# Side-chain changes in a minibinder against a Pseudomonas CBM6 domain-containing protein

The target is a CBM6 domain-containing protein from Pseudomonas.

Target sequence: MSTETTASRQCECGNTTIVTIDKNNPTGIMTVTGEYSLWGFKGYIELEYTIAGSKFIITTRKYNFTGSLGDKDPRFEILTHSGPILAIVPVRNAGWVNWPSSAETNYYSPGMAVVFDFRFHIDHGGNPLSDRKVIVFR

Starting binder sequence: NDKNITVDSVYEAMKRYAEALGTPNAQRVFRFYKIVLEAIRSIKDPEERREILRLALNAFKIAADEQ

The predicted pose of the binder on its target:
């Protein structure tokens, strides 16, 4: 799709992307994008993934979250079958912000799913405004 | 390998597998895969969707069996 984590019609706004792992160079850099367009929220996470033996490793580099300043407690999490492996409360509307963090989980050949959970909250207890992107690495 | 594999059939298979194991780990892994399965519904190409469903079910069983 247009970006590997954001894509065409239902695929542009679709929640699932397939990333093919190059077995000779099982590392990549990508940007995962979440949005809640009715409210103008967007989140961008630049990260590196690596398959090393039996481990799947994610290293974040930076993020950029935009949207209303009225929201409280925005969150972003990376979830795997091992549970949340990385999380942050992002600073909004500051452009790109450095976020060098790393985590790993077991990699199960021939592939695995990772959930990127963008939570754009509204104040005072409504249902969370969220966008969850699922990437299947195979 | 079932030619008629669907999101719903994989959901039921995962549910039954986690119930049979009966461990906290299996239930946690099942909760994660509920999210994954819902996203897989958006894959429009039926053959690609079936391939990803088989991959997901295999990975689920391995992860659910971990101690």
């Amino acid at each position: 799709m247009s970006t590997e984590t954001t894509a065409s019609r239902q695929c542009e706004c679709g929640n699932t992307t397939i990333v093919t792992i190059d077995k000779n160079n099982p590392t990549g850099i990508m940007t995962v994008t979440g949005e809640y367009s009715l409210w103008g929220f967007k989140g961008y996470i630049e990260l590196e993934y690596t398959i090393a033996g039996s481990k799947f490793i994610i290293t974040t580099r930076k993020y950029n979250f935009t949207g209303s300043l009225g929201d409280k407690d925005p969150r972003f999490e990376i979830l795997t079958h091992s549970g949340p492996i990385l999380a942050i409360v992002p600073v909004r509307n500051a452009g790109w912000v450095n976020w060098p963090s790393s985590a790993e989980t077991n990699y199960y050949s021939p592939g695995m799913a990772v959930v990127f959970d963008f939570r754009f909250h509204i104040d005072h207890g409504g249902n969370p405004l969220s966008d969850r992107k699922v990437i299947v690495f195979r | 390998n079932d030619k008629n594999i669907t999101v719903d059939s994989v959901y039921e298979a995962m549910k039954r597998y986690a119930e049979a194991l009966g461990t906290p780990n299996a239930q946690r892994v099942f909760r994660f895969y509920k999210i994954v399965l819902e996203a897989i519904r958006s894959i429009k190409d039926p053959e690609e969707r079936r391939e990803i469903l088989r991959l997901a079910l295999n990975a689920f069983k391995i992860a659910a069996d971990e101690q």

All structures and binding effects described here are computed predictions, not measurements.

## The face against the target's strands

The first candidate changes A to S at position 39, in helix 2, and A to L at position 56, in helix 3. Binder A39 touches target V134 and hydrogen-bonds through its backbone to target T16, while A56 has no steady contact. In the prediction, the pair appears to boost binding, and this becomes the working design. S39 adds a side-chain hydrogen bond to target T16, and L56 just reaches target A113. This comparison alone cannot divide the credit.

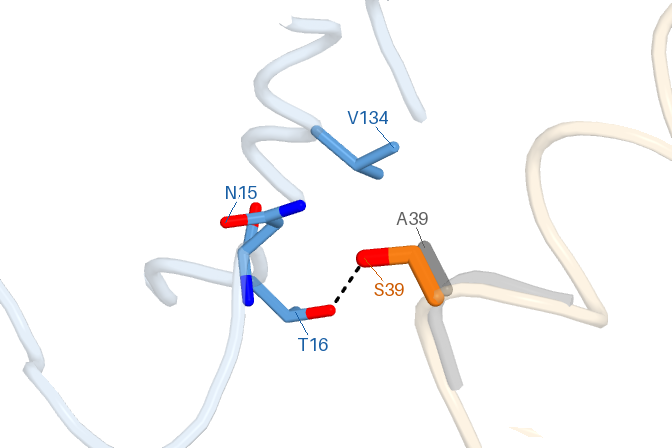
A to S at position 39, with the old side chain in gray, the new one in orange and target N15, T16 and V134 in blue. The close-ups each come from a single predicted structure, whose polar contacts are dashed; the description keeps to bonds found in a majority of the models.

The next candidate changes I to T at position 52, where the helix 3 isoleucine rests on target I18 and V136. After this change, the binder likely binds as before, so I52 stays. Threonine loses I18 but keeps V136, suggesting that a smaller branched side chain suffices.

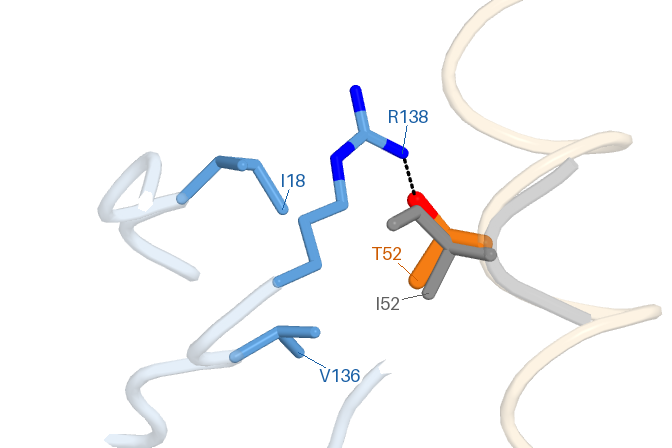
I to T at position 52, with target I18, V136 and R138.

Changing S back to A at position 39 tests a serine that hydrogen-bonds to target T16 and touches V134. The variant is predicted to bind about as tightly as the working design, which keeps S39. Only the side-chain hydrogen bond disappears. This points to L56 as the main source of the earlier gain, although its slight target contact does not explain why.

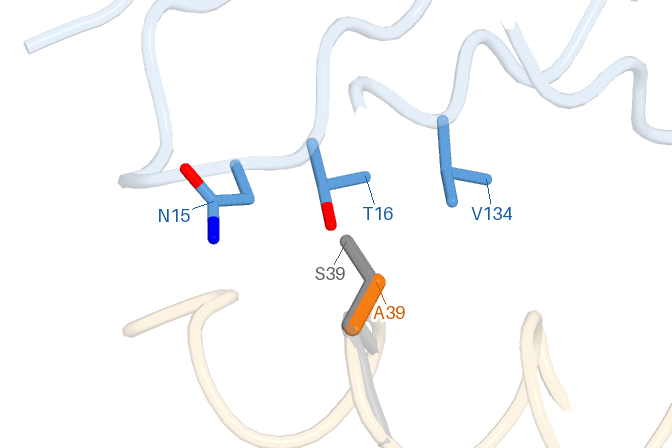
S to A at position 39, with target N15, T16 and V134.

## The binder's C-terminal end

One candidate changes E to D at position 66, in the terminal loop, where glutamate hydrogen-bonds to target N106 and Y108 and lies against the latter. The change is expected to make binding neither stronger nor weaker and is not kept. The shorter aspartate retains only the hydrogen bond to Y108, so the other contacts seem dispensable.

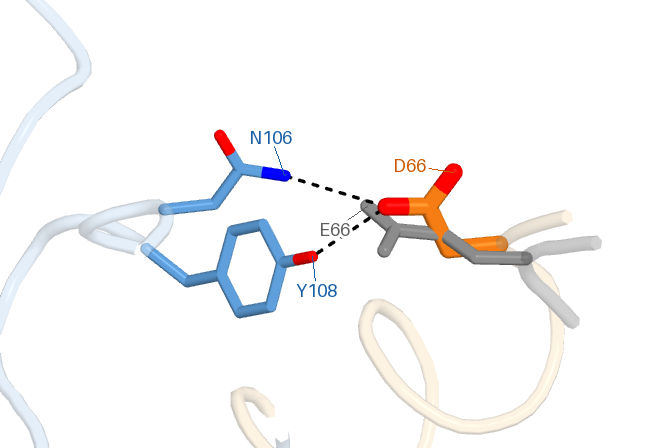
E to D at position 66, with target N106 and Y108.

Another changes A to H at position 63, a helix 3 site touching target H81 and Y108. Predicted binding persists unchanged, and A63 stays. Histidine meets H81 but not Y108, and binder N58 loses a hydrogen bond to the target S109 backbone. There appears to be room for a ring here, but no reward for it.

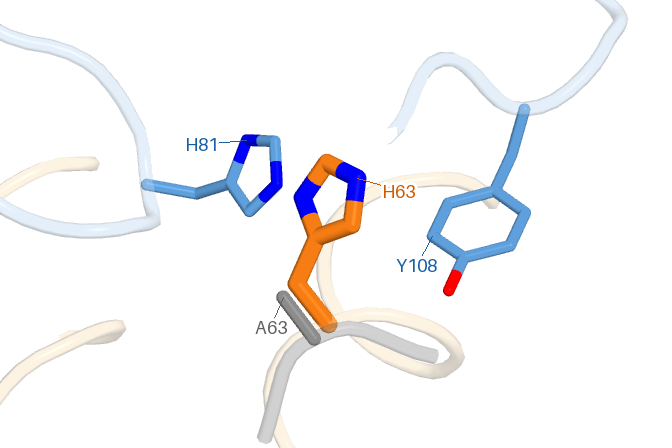
A to H at position 63, with target H81 and Y108.

## The two contacting helices

Two changes come together next: Y to D at position 33, in helix 2, and I to F at position 52. Binder Y33 only grazes target H81, while I52 sits on target I18 and V136. With both made, the binder is predicted to grip far more loosely, and the pair is dropped. The variant has no reliable modelled pose, so its contacts cannot be read. Phenylalanine may crowd the strands, or aspartate may unsettle the binder's own packing.

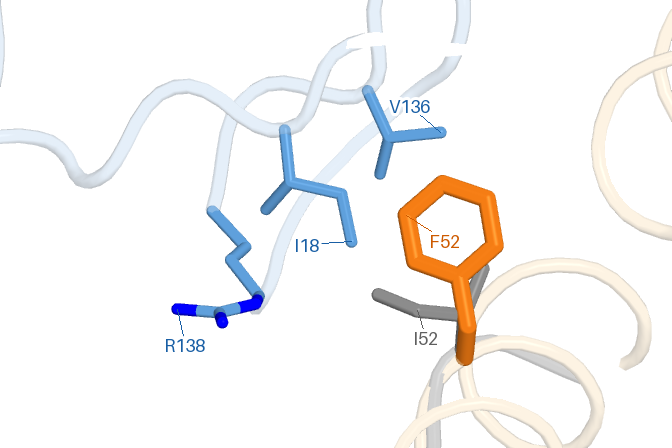
I to F at position 52, with the variant laid onto the working design's pose beside target I18, V136 and R138.

The following candidate changes S to D at position 42, where the helix 2 serine hydrogen-bonds to target T16. The change appears neutral for predicted binding, and S42 stays. Aspartate gives up that bond and touches target G14 instead. As at position 39, a side-chain bond to T16 seems optional.

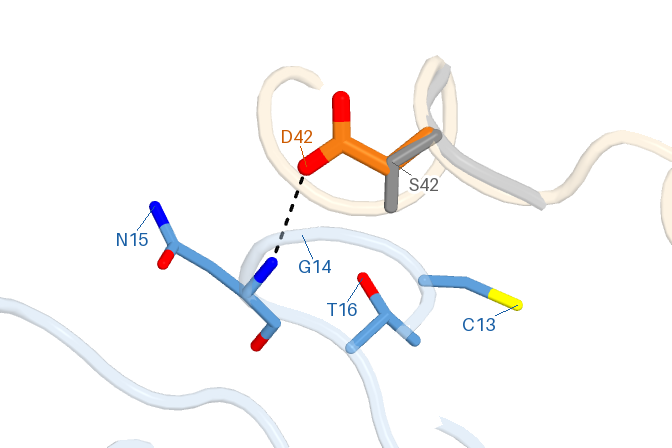
S to D at position 42, with target C13, G14, N15 and T16.

Next is F to R at position 32, where the helix 2 phenylalanine nestles against target L79, T80, H81 and V115. After this change, the binder likely binds far more loosely, so F32 stays. Arginine touches target H81 and G83 and hydrogen-bonds to the H81 backbone, but leaves L79, T80 and V115. A charged group and a new hydrogen bond apparently cannot replace an aromatic ring covering this largely nonpolar patch.

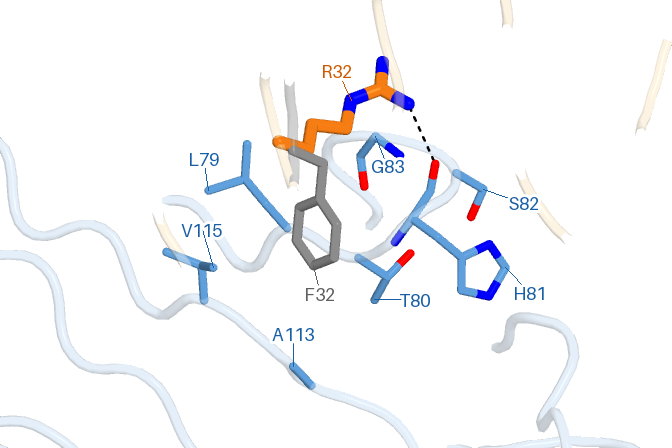
F to R at position 32, with target L79, T80, H81, G83 and V115.

Another candidate combines I to V at position 35 with A to E at position 59. Binder I35, in helix 2, touches target V115 and R132, and A59, in helix 3, touches target Y108. The modelled complex is about as tight as the working design's, and neither change is kept. Valine retains only V115. Glutamate meets target H81 and M112 and hydrogen-bonds to the A113 backbone, while binder A63 loses Y108. Both changes may be harmless, or their effects may cancel.

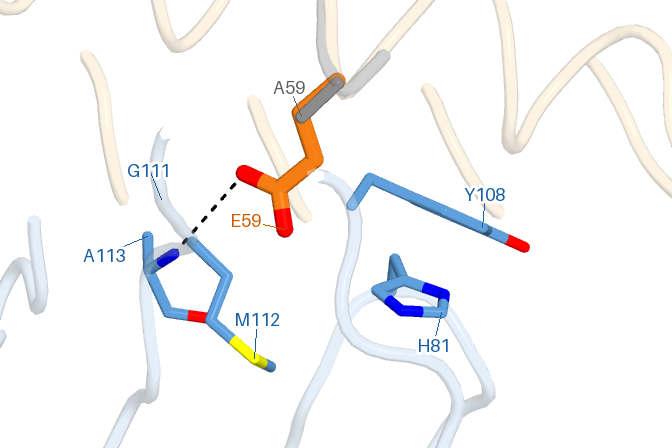
A to E at position 59, with target H81, Y108, M112 and A113.

The next pairs Y to F at position 33 with L to A at position 56, residues that brush target H81 and A113, respectively. There is reason to expect weaker binding, and the pair is dropped. F33 still brushes H81, A56 has no steady contact, and binder E51 gains a salt bridge to target R138. The loss fits the earlier evidence for L56, which may brace the helices, but the missing tyrosine hydroxyl could also matter.

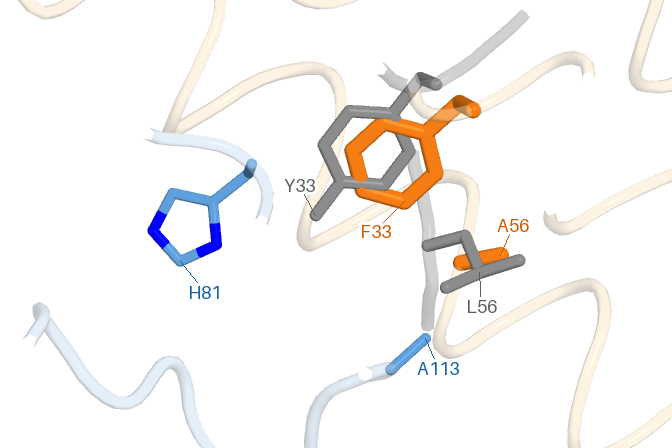
Y to F at position 33 and L to A at position 56, with target H81 and A113.

## The target's loops and the interface margins

A further candidate changes A to N at position 59, where alanine rests on target Y108. Binding probably improves, and this becomes the working design, carrying S39, L56 and N59. Asparagine hydrogen-bonds to the backbone of target S109, P110 and G111 and to the S109 side chain. Binder N58 shifts its own bond from the backbone to the side chain of S109. The short amide likely suits this stretch because it can donate hydrogen bonds to backbone carbonyls, which neither alanine nor charged glutamate can do with its side chain.

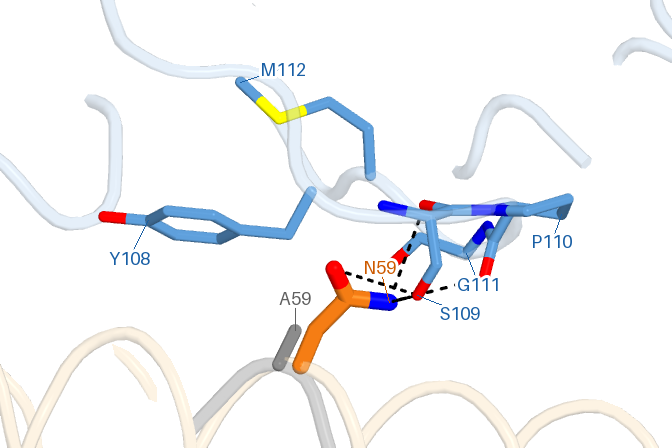
A to N at position 59, with target Y108, S109, P110 and G111.

The next changes R to N at position 28, where the helix 2 arginine lies against target S82 and hydrogen-bonds to the backbone of H81 and S82. The binder is expected to grip about as tightly as the working design, and R28 stays. Asparagine makes no steady contact, so the arginine's bonds seem to add little, perhaps because water competes for them.

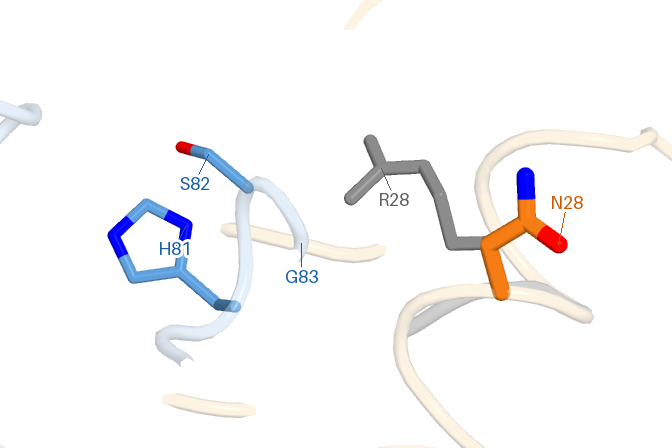
R to N at position 28, with target H81, S82 and G83.

Another changes I to A at position 62, a helix 3 residue resting on target Y108. In the prediction, this appears neutral, and I62 stays. Alanine still touches Y108, so the extra bulk seems unnecessary. Elsewhere, binder L56 reaches target V136, and binder N58 loses its bond to target S109.

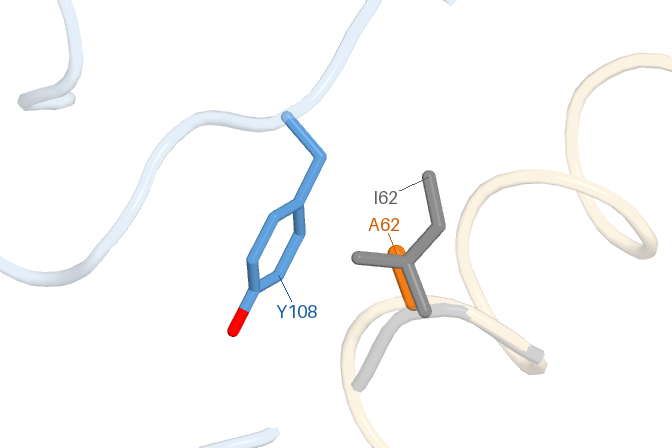
I to A at position 62, with target Y108.

One candidate makes two changes, Y to R at position 33 and A to R at position 63. Binder Y33 grazes target H81, and A63 touches target H81 and Y108. After these changes, the binder likely binds far more loosely, and both are dropped. R33 has no steady contact, while R63 keeps both neighbours and hydrogen-bonds to the H81 backbone. Binder R28 loses its H81 bond and its packing against S82, and binder F32 loses target A113. R63 may intrude on this loop, or Y33 may be needed within the binder; neither change is tested alone.

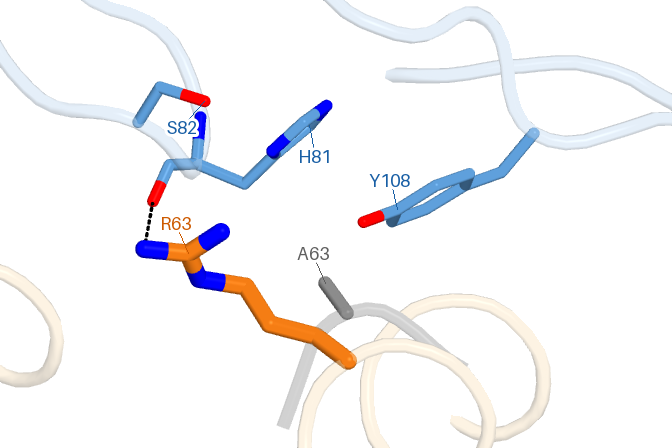
A to R at position 63, with target H81, S82 and Y108.

The next combines S to A at position 39 with N to E at position 59. Binder S39 here hydrogen-bonds to target N15 and T16 and touches V134, while N59 bonds to target S109, P110 and G111. The variant is predicted to bind less tightly, and the working design stands. A39 keeps V134 and its backbone bond to T16. E59 trades the asparagine's network for contact with target M112 and a bond to the A113 backbone. Since alanine at 39 is neutral on its own in the earlier design, losing N59 is the likelier cause.

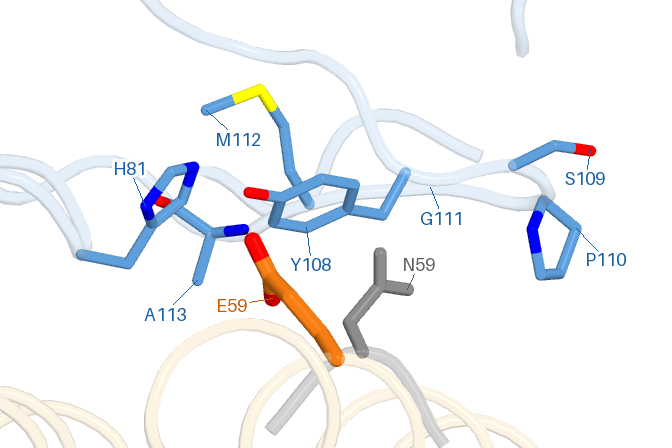
N to E at position 59, with target S109, P110, G111, M112 and A113.

Another candidate changes R to K at position 28, where arginine touches target S82 and bonds to the H81 and S82 backbone. Binding is expected to be neither stronger nor weaker, and R28 stays. Lysine keeps the S82 contact without the hydrogen bonds, again suggesting that they are dispensable.

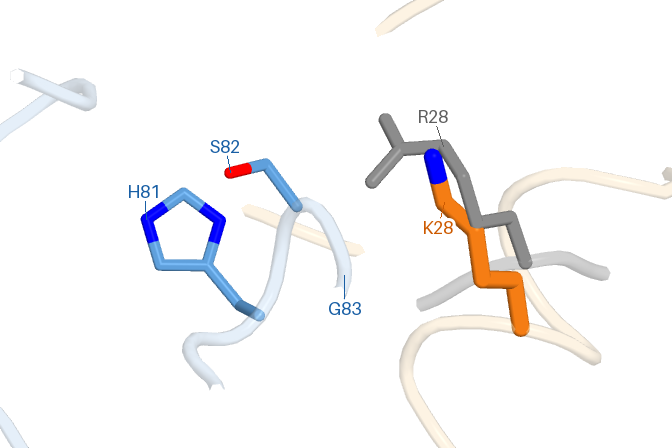
R to K at position 28, with target H81, S82 and G83.

The following candidate changes L to D at position 55, where the helix 3 leucine lies on target P110 and G111. Binding probably persists unchanged, and L55 stays. Aspartate keeps both contacts and forms a salt bridge with target R138, while binder E48 loses its own. One ion pair seems simply to replace another.

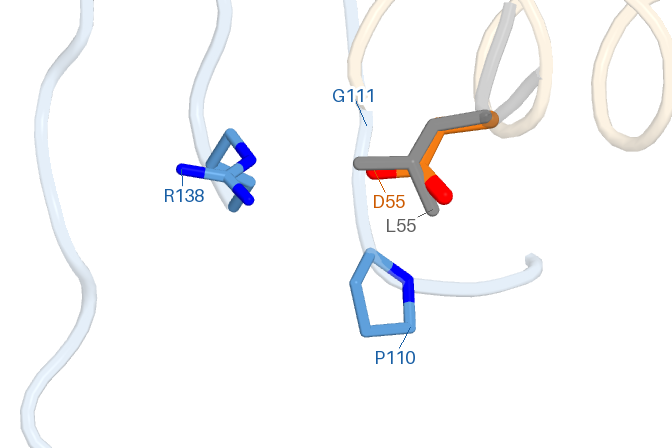
L to D at position 55, with target P110, G111 and R138.

## What the predictions favor

The best design carries three changes: A to S at position 39, A to L at position 56 and A to N at position 59. It has a confidently modelled interface and is predicted to bind far better than the starting binder.

Final binder sequence: NDKNITVDSVYEAMKRYAEALGTPNAQRVFRFYKIVLESIRSIKDPEERREILRLLLNNFKIAADEQ

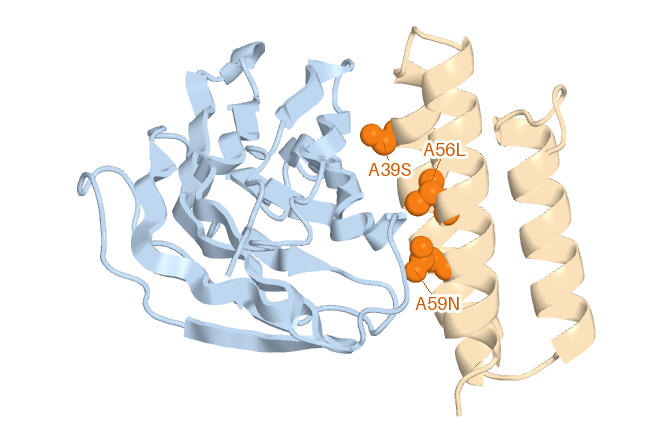
The final complex, with the target in pale blue, the binder in pale orange and the side chains that differ from the start as orange spheres.

The predictions favor a nonpolar core with a well-placed polar anchor beside it. Binder position 32 suits an aromatic ring over target L79, H81 and V115, flanked by nonpolar residues at binder positions 35 and 36. Position 59 suits a short, neutral amide that bonds to the target backbone from S109 to G111. Leucine is preferred to alanine at position 56, though the evidence is indirect. Position 52 accepts a modest branched side chain against target V136.

Binder positions 28, 39, 42, 55, 62 and 66 tolerate the substitutions tried, and extra hydrogen bonds or exchanged salt bridges there bring no clear predicted gain. The predictions argue against arginine at 32 and against glutamate in place of N59. Replacing binder Y33, or introducing phenylalanine at 52 or arginine at 63, also calls for caution, although these changes appear only in pairs and their individual effects remain unknown.